Edits to a minibinder against an Aliidongia 2'-5' RNA ligase family protein

The target is a 2'-5' RNA ligase family protein from Aliidongia, or possibly one domain of it: MTVAVVLDLDPSAATVLDWLAGTLEHSAGLPSYRQTYSQAGLGPHMALAAYETVYLADLAPRLDRWAAAEVPPTIRLGSLGVFGGPSGTLYLAPIVGPALLALHERFHMAFADLAPHRWPFYETGNWIPHVALAQNLDGLSLAGAVEALAPGFAPIDAQLPALRVISYDPLETLHLSMLGAGVF

The starting design is a helical minibinder of 68 residues: MLTLEELMEAAEAAEDDEELDEVAELMLEAQDEYYEEADERGDEDSEERREALKEFFQQLYQAFFRRR

A model of the two together, with the target as the first chain:
């Protein structure tokens, strides 16, 4: 069972992304993350890691302790990005500074024992941080998505208050930890 | 449902957290409802109305979400 460890966007930032998703849906006639996530009660998020399997009973208290000690980061989603290929993704890209990279490295150091990794692009040195707006787009749809959002795009400030473990197929939340409970 | 003018006035006037949350919900609902209404009419002016909505909602986004 493939699982991801992600950071949720705060509700205010999530609302801005919901607006952008509606723009894709209505202006471009394209699906957005809302169609994928609504069945699972999920909002927009940024993944730190993905694994082929985990034993959550052993992992959950470690995740709670890690999250409690982490100050919720603030990020700026500063640009639109795309992953190409036959099944493309339009995403928002954060400005990648030292603090964001260090957060990602602290997670992977603390959980270095977890294996096997599902995808190499969430590992240290290969990470392209992103918040997906729409997935599984063919090339014309991907171009249309950019056309719909790029003219009005402005950077979005977000806080990342929660760490969430999600499974794929079916899509569901397996665990939720609030960041920063042990810091304040 | 608020008219587009009433929606813009509400977006510009909201100040406290409760007002901001309420207006944000109304804006998301209006985005869906007004586009769906324009599409369901299906007349020869439908594309013109969609373009006008697109322009209005870009202005609404600037007025409200850029402030938050």
């Amino acid at each position: 069972m493939t699982v991801a460890v992600v950071l949720d966007l705060d509700p205010s930032a999530a609302t801005v992304l919901d607006w952008l998703a509606g723009t894709l849906e209505h202006s471009a006639g394209l699906p957005s993350y809302r169609q994928t996530y609504s069945q699972a009660g999920l909002g927009p998020h940024m993944a730190l890691a993905a694994y082929e399997t985990v034993y959550l009973a052993d992992l959950a208290p470690r995740l709670d302790r890690w999250a409690a000690a982490e100050v919720p980061p603030t990020i700026r989603l500063g640009s639109l990005g795309v992953f190409g290929g036959p099944s493309g993704t339009l995403y928002l890209a954060p400005i990648v500074g030292p603090a964001l990279l260090a957060l990602h490295e602290r997670f992977h150091m603390a959980f270095a024992d977890l294996a096997p990794h599902r995808w190499p692009f969430y590992e240290t040195g290969n990470w392209i941080p992103h918040v997906a707006l729409a997935q599984n787009l063919d090339g014309l749809s991907l171009a249309g998505a950019v056309e719909a959002l790029a003219p009005g795009f402005a950077p979005i400030d977000a806080q990342l208050p929660a760490l969430r473990v999600i499974s794929y197929d079916p899509l569901e939340t397996l665990h939720l930890s609030m960041l920063g409970a042990g810091v304040f | 449902m608020l008219t587009l003018e009433e929606l813009m006035e509400a977006a510009e006037a909201a100040e406290d957290d409760e007002e901001l949350d309420e207006v944000a919900e109304l804006m998301l609902e209006a985005q869906d409802e007004y586009y769906e209404e324009a599409d369901e009419r299906g007349d020869e002016d439908s594309e013109e109305r969609r373009e006008a909505l697109k322009e209005f909602f870009q202005q609404l986004y600037q007025a409200f979400f850029r402030r938050r």

The site is a helical stretch of the target from Ser12 to Ser27, together with Arg34, the loop from Gly152 to Ala154 and the strand residue Ile156. The binder faces it with its second and third helices. Initially, binder residues Met27, Leu28, Gln31, Phe57, Tyr61 and Phe65 surround target Trp19, while binder Asp32, Tyr35 and Arg50 meet target His26. All structures and outcomes here come from computed models of the complex, not from measurement. Each round is compared with the parent sequence, the best design up to that point.

Round 1 changes Leu28 to Ile in the second helix, and the ranking stays about level. Ile28 keeps the contacts with target Asp18 and Trp19 and adds target Thr15, while binder Gln31 loses its hydrogen bond to the backbone of target Trp19. Rearranging a side chain of the same size appears to bring no net benefit, and Leu28 stays.

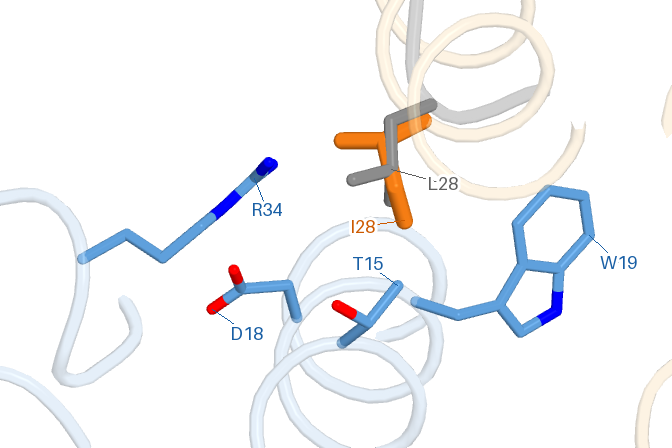
Leu28 to Ile beside target Thr15, Asp18, Trp19 and Arg34, with the old side chain gray, the new one orange and target residues blue. Here and below, any dashes link polar atoms that lie close in one sampled model; the description keeps to bonds found in a majority of the models.

Round 2 changes Leu28 to Val, giving what is expected to be a much stronger binder. Valine still rests against target Asp18 and Trp19. Binder Asp21 gains a hydrogen bond to target Ser12, although binder Phe65 and Arg66 lose contact with target Thr15 and Ala154, respectively. Since isoleucine is also branched near the backbone and did not help, valine's smaller size probably lets the helix seat better. This becomes the parent sequence.

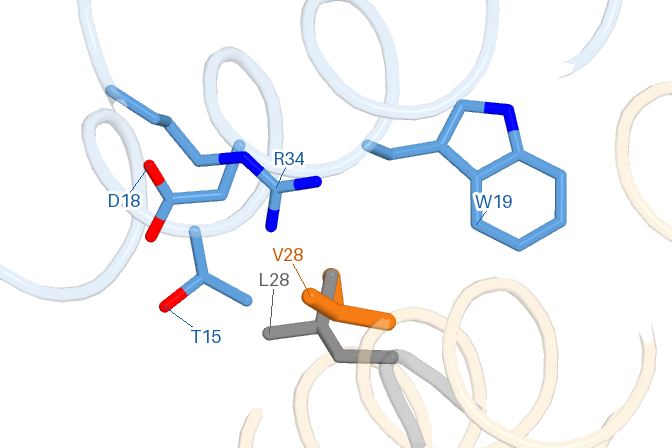
Leu28 to Val, with target Thr15, Asp18, Trp19 and Arg34.

In round 3, Phe64 to Trp in the third helix ranks higher. Phenylalanine had no persistent contact with the target, whereas the larger indole ring reaches target Val16. Covering that hydrophobic side chain plausibly explains the gain, which comes despite the loss of the bond from binder Gln31 to the backbone of target Trp19. Trp64 is carried forward.

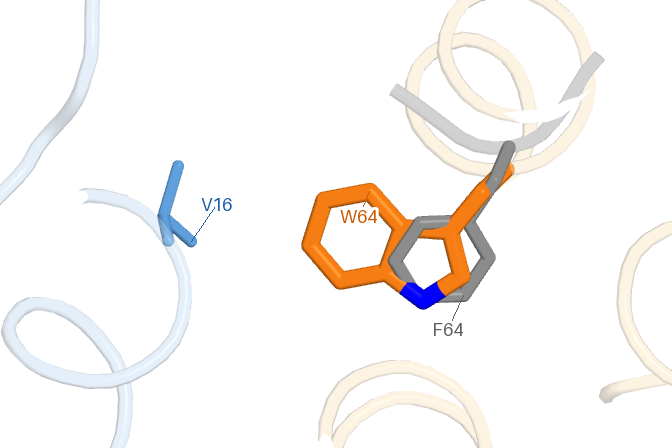
Phe64 to Trp, with target Val16.

Round 4 combines Tyr35 to Phe, Phe57 to Tyr, Leu60 to Glu and Tyr61 to Asn, and ranks far lower. The model cannot place this binder reliably. In the parent sequence, Tyr35 meets target His26 and Ser27, Phe57 and Tyr61 lie against target Trp19, and Leu60 grazes it. Making the third helix's hydrophobic face more polar is a likely cause, but no single edit can be blamed. None is kept.

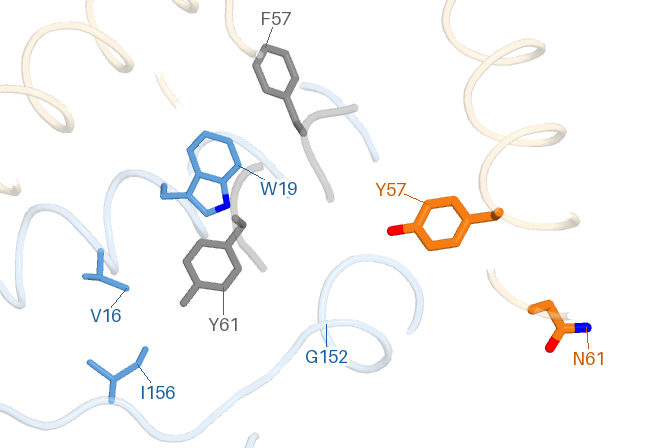
Phe57 to Tyr and Tyr61 to Asn, laid onto the earlier pose, with target Val16, Trp19, Gly152 and Ile156.

Round 5 brings together Ala24 to Met, Tyr35 to Phe, Arg41 to Ala and Phe65 to Gln, and the result is expected to be a stronger binder. In the second helix, Ala24 only brushed target Thr15, but the long, flexible methionine spreads over target Thr15, Val16 and Trp19. Phe35 stays on target His26 without tyrosine's hydrogen bond to target Ser27, and position 41 has no stable contact either way. Gln65 trades packing on target Ala154 for a hydrogen bond to the backbone of target Gly152.

Elsewhere, binder Lys54 now lies against target Ser27 and bonds to its backbone, and binder Gln31 switches a backbone bond from target Thr23 to Trp19. This round cannot apportion the credit, and all four edits enter the parent sequence.

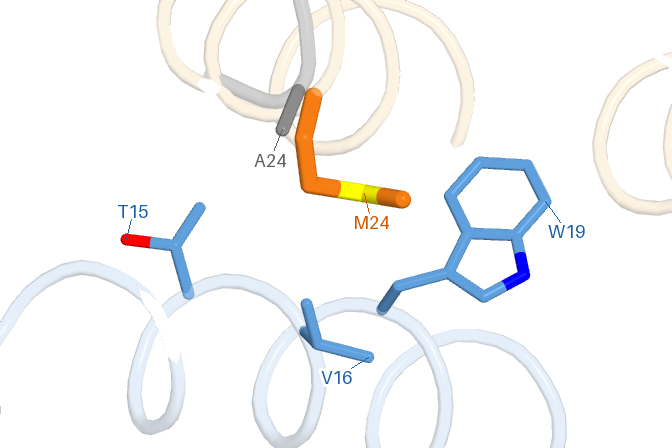
Ala24 to Met, with target Thr15, Val16 and Trp19.

In round 6, Asp21 to Ser, Glu25 to Arg, Gln31 to Leu and Phe35 to Tyr together rank lower. Ser21 still bonds to target Ser12, Arg25 remains peripheral, and Tyr35 restores the bond to target Ser27. Leu31 keeps the packing on target Trp19, Gly22 and His26 but cannot make glutamine's hydrogen bonds to target Thr23 and the Trp19 backbone. Binder Lys54 also loses its backbone bond to target Ser27, and binder Tyr61 leaves target Leu20. These losses may outweigh the restored bond, and the set is dropped.

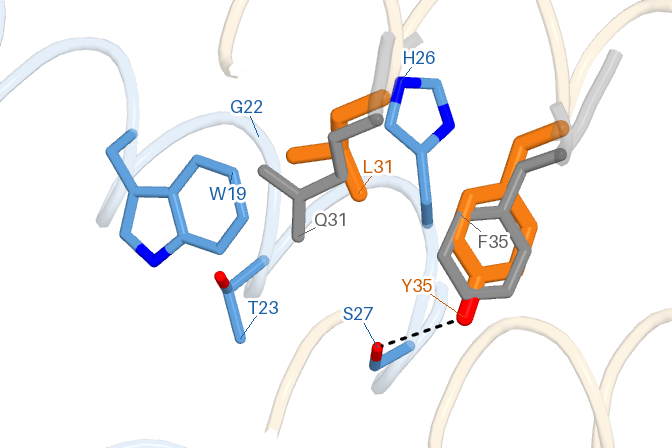
Gln31 to Leu and Phe35 to Tyr, with target Trp19, Gly22, Thr23, His26 and Ser27.

Round 7, Tyr61 to Trp in the third helix, leaves the ranking essentially unchanged. Tryptophan retains the packing on target Trp19 and Leu20, adds target Val16 and bonds to the backbone of target Gly152. The position evidently has room for a larger ring, but the contacts do not explain why the additions bring no gain. Tyr61 remains.

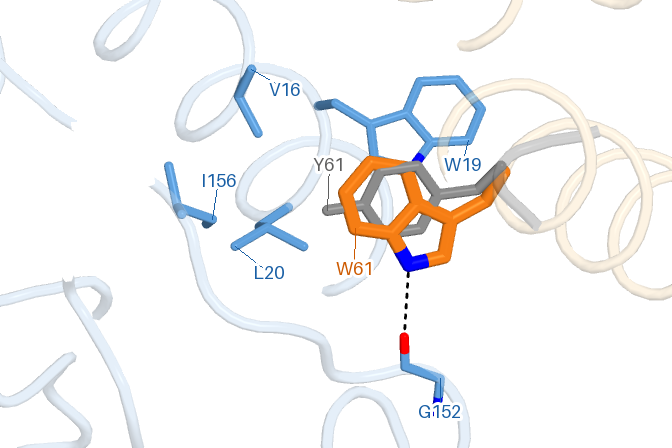
Tyr61 to Trp, with target Val16, Trp19, Leu20, Gly152 and Ile156.

With Trp64 to Val, round 8 is expected to yield a weaker binder. Valine falls short of target Val16, and binder Gln65 loses its bond to target Gly152. A new contact between binder Glu25 and target Thr15 does not compensate. Taken with round 3, this suggests that position 64 needs reach as well as hydrophobicity, and Trp64 is retained.

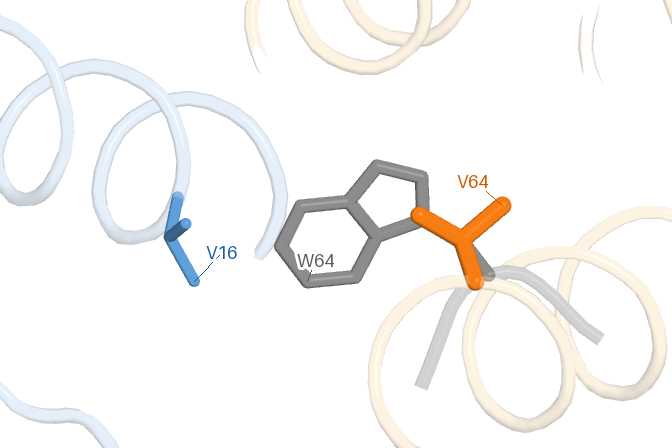
Trp64 to Val, with target Val16.

Round 9 changes Asp21 to Gln in the second helix and ranks lower. Glutamine keeps the hydrogen bond to target Ser12 and also packs against it, but the binder shifts. Its Asp32, Phe35 and Lys54 gain contacts with target His26, Trp19 and Thr23, respectively, while its Met24 leaves target Thr15 and Trp19 and its Val28 leaves target Asp18. The longer, neutral side chain may make the same bond at the expense of nearby packing. Asp21 stays.

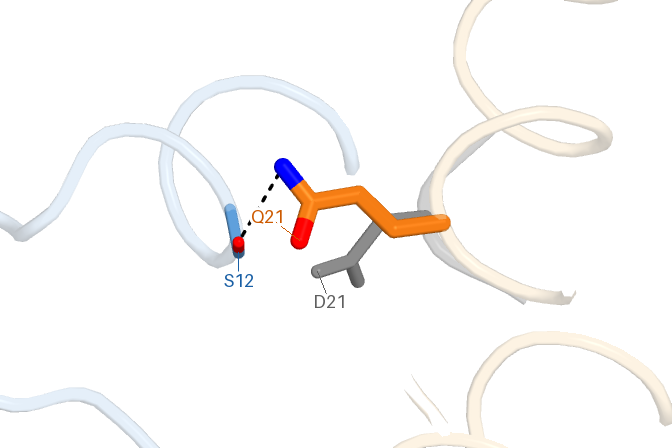
Asp21 to Gln, with target Ser12.

In round 10, Glu25 to Arg makes little difference to the ranking and is not adopted. Either side chain, at the edge of the second helix's binding face, only skims target Thr15, and binder Gln31 gains a bond to the backbone of target Thr23. Charge seems unimportant here, so the decline in round 6 more likely arose from the other edits.

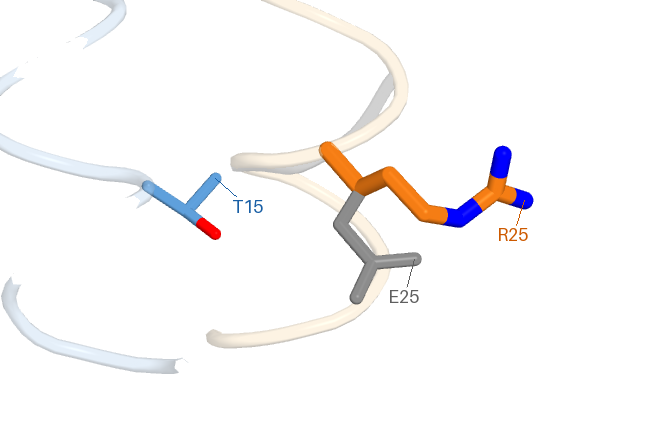
Glu25 to Arg, with target Thr15.

Round 11 changes Gln31 to Val, and a much weaker binder is expected. Glutamine lay along target Trp19, Gly22 and His26 while bonding to target Thr23 and the Trp19 backbone. The short, nonpolar valine holds no lasting contact, and the binder adopts a different pose. Gln31 thus appears to anchor the second helix through both its length and its amide, and it is kept.

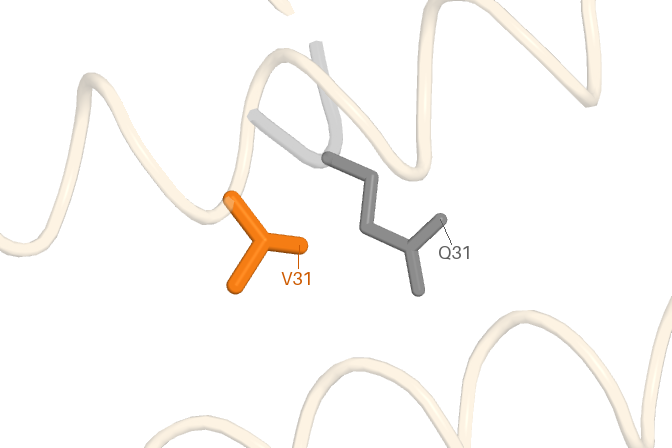
Gln31 to Val, with the old binder laid onto the new pose and no target residue close enough to draw.

Round 12 combines Gln58 to Ile, Leu60 to Phe, Tyr61 to Trp and Trp64 to Leu, all in the third helix, and ranks much lower. Ile58 newly touches target Gly152, and Trp61 meets target Val16, Trp19 and Ala154, but neither Phe60 nor Leu64 engages the target. Binder Met24 and Gln31 lose their packing on target Trp19, and binder Lys54 moves its backbone bond from target Ser27 to Ala148. Trp61 was tolerated alone, so the other edits or their combination probably unsettle the interface. The parent sequence stands.

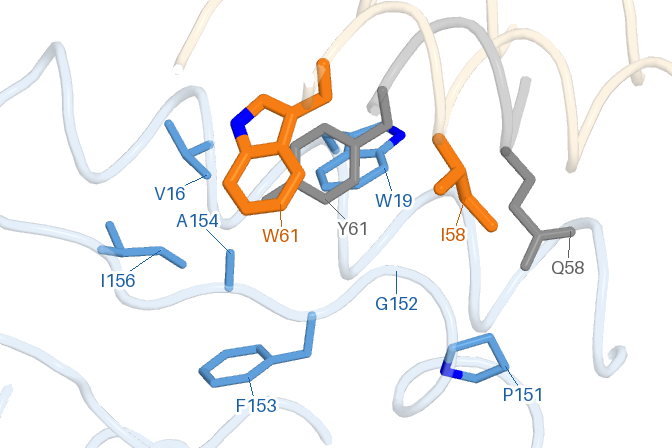
Tyr61 to Trp and Gln58 to Ile, with target Val16, Trp19, Pro151 to Ala154 and Ile156.

For round 13, Leu60 to His, the expectation is a far weaker binder. Leucine makes only glancing contact with target Trp19, and histidine makes no consistent contact. The larger losses are indirect: binder Met24 leaves target Thr15, and binder Gln31 loses both its packing and its backbone bond at target Trp19. Leu60 may hold the binder's helices in position, a job poorly suited to a polar ring. It stays.

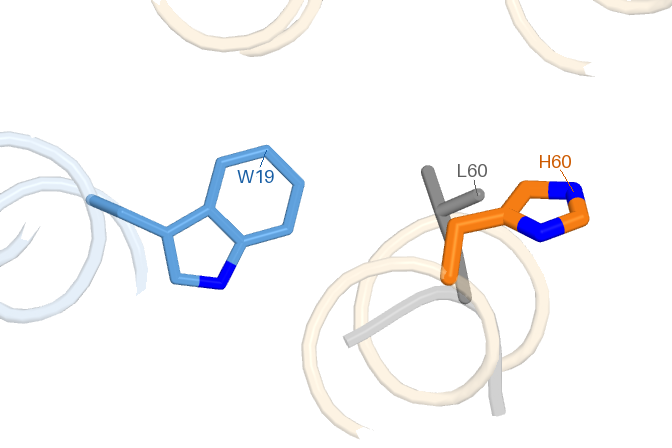
Leu60 to His, with target Trp19.

Round 14 makes the edits Gln31 to Ile, Phe57 to His, Leu60 to Tyr and Tyr61 to Ser, and the design ranks far below the parent sequence. No dependable pose emerges, so new contacts cannot be described. All four original residues border target Trp19, and removing the amide at 31 along with much of the hydrophobic surround probably leaves little to locate the binder. The edits are discarded.

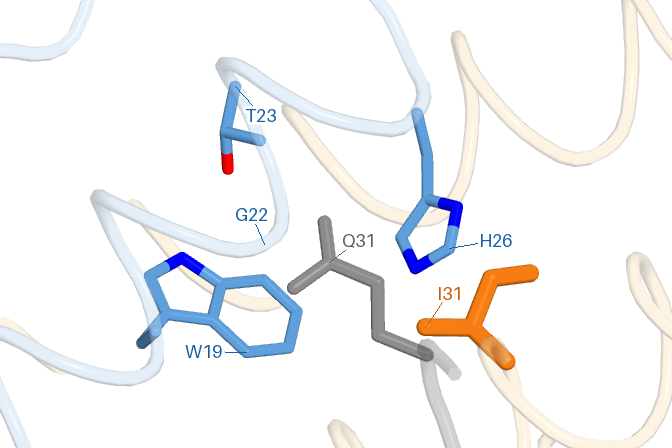
Gln31 to Ile, laid onto the earlier pose, with target Trp19, Gly22, Thr23 and His26.

In round 15, Asp16 to Thr ranks about the same. This position lies in a binder loop, and neither residue has a regular contact with the target, which is consistent with the lost charge having little effect. Asp16 remains.

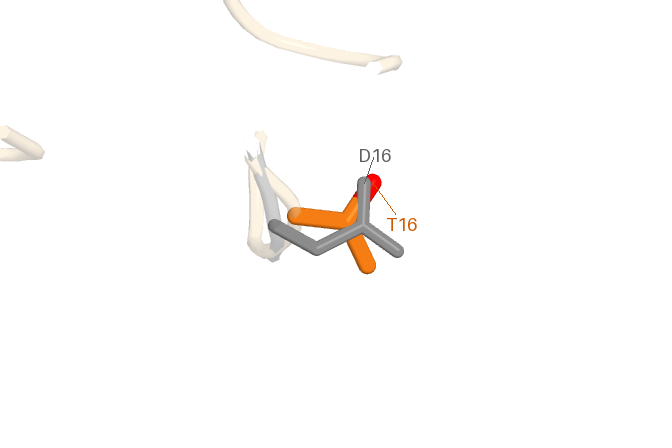
Asp16 to Thr, with no target residue close enough to draw.

Round 16 returns Met24 to Ala, which is expected to make a weaker binder. Packing across target Thr15, Val16 and Trp19 shrinks to a light touch on Thr15, and an added bond from binder Gln31 to the backbone of target Thr23 does not offset it. This reversal isolates one edit from round 5 and indicates that methionine contributes, probably by filling space alanine leaves open. Met24 is retained.

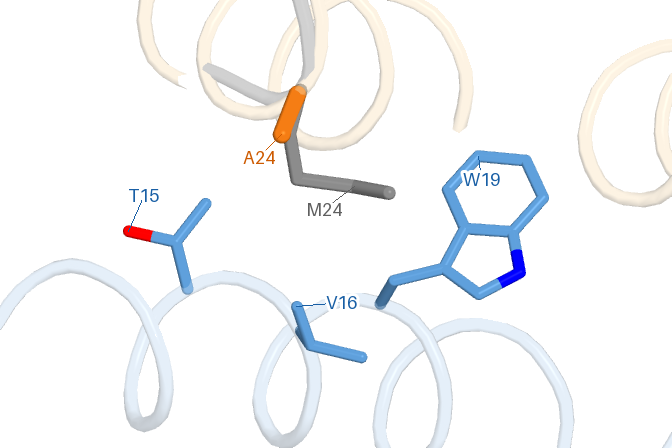
Met24 to Ala, with target Thr15, Val16 and Trp19.

Round 17, Tyr61 to Phe, ranks on a par with the parent sequence, which is kept. The ring still lies against target Trp19 and Leu20, and binder Gln31 gains a backbone bond to target Thr23. With tyrosine, tryptophan and phenylalanine ranking alike, the aromatic surface seems to matter more than the hydroxyl.

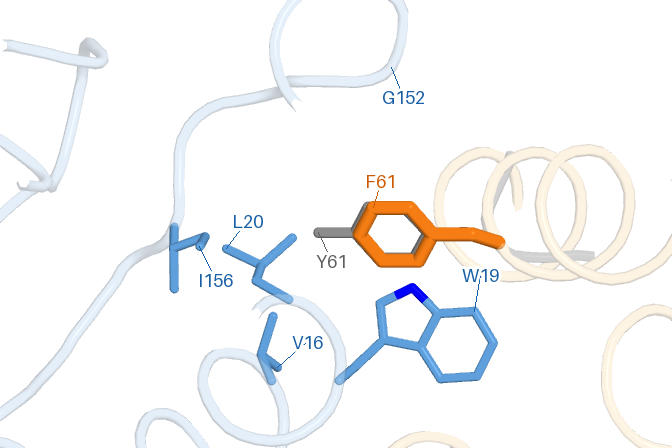
Tyr61 to Phe, with target Val16, Trp19, Leu20, Gly152 and Ile156.

In round 18, Phe57 to His in the third helix ranks far lower. Histidine still contacts target Trp19, but binder Gln31 and Arg50 lose their hydrogen bonds to the backbone of target Trp19 and His26, respectively. A smaller, more polar ring probably supports this hydrophobic cluster less well, even while touching the same partner. Phe57 stays.

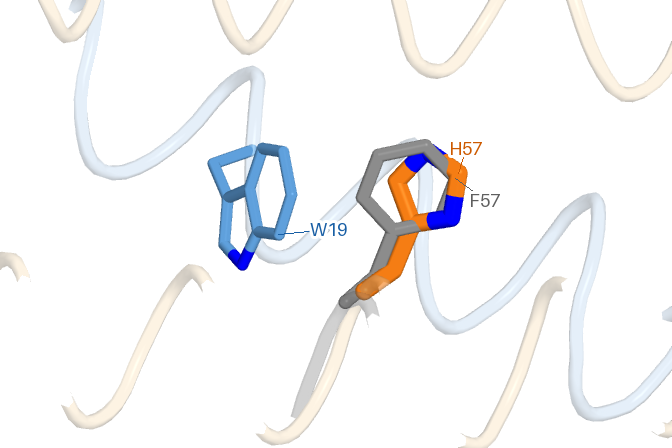
Phe57 to His, with target Trp19.

The best design overall is the one from round 5, carrying Ala24 to Met, Leu28 to Val, Tyr35 to Phe, Arg41 to Ala, Phe64 to Trp and Phe65 to Gln. Its interface is modelled with confidence, and it is expected to be a much stronger binder than the starting design.

Its sequence is: MLTLEELMEAAEAAEDDEELDEVMELMVEAQDEYFEEADEAGDEDSEERREALKEFFQQLYQAWQRRR

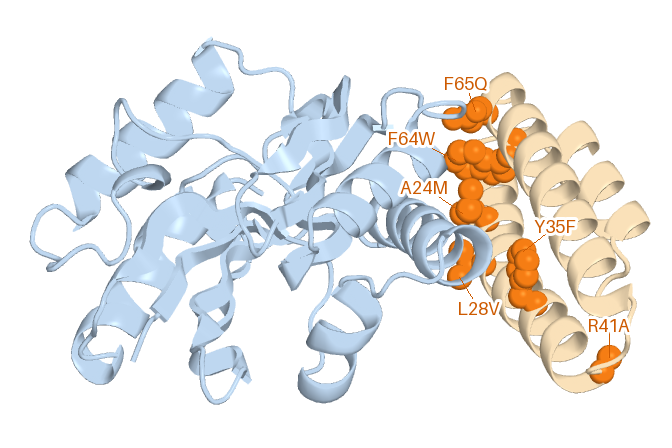
The whole final complex, with the target pale blue, the binder pale orange and side chains that differ from the start as orange spheres.

The predictions favor a binder that encloses target Trp19 and covers the neighboring Val16. On the binder, that means a long hydrophobic residue such as Met at 24, the small Val at 28, Phe at 57, an aromatic ring at 61 and the far-reaching Trp at 64, with Leu60 in support. Gln is favored at 31, where it both packs and hydrogen-bonds along the target helix, and Asp is preferred to Gln at 21, opposite target Ser12.

The best design also has binder Met27 on target Trp19, Asp32 bonded to target His26 and paired with target Arg34, and Phe35 on target His26. Its Arg50, Lys54 and Gln65 bond to the target backbone at His26, Ser27 and Gly152, respectively, though none of these positions is tested alone. Binder positions 16 and 25 tolerate the edits tried. The predictions argue against histidine at 57 or 60, small side chains at 24 or 64, Leu or Ile in place of Val28, and exchanging Gln31 for an aliphatic residue.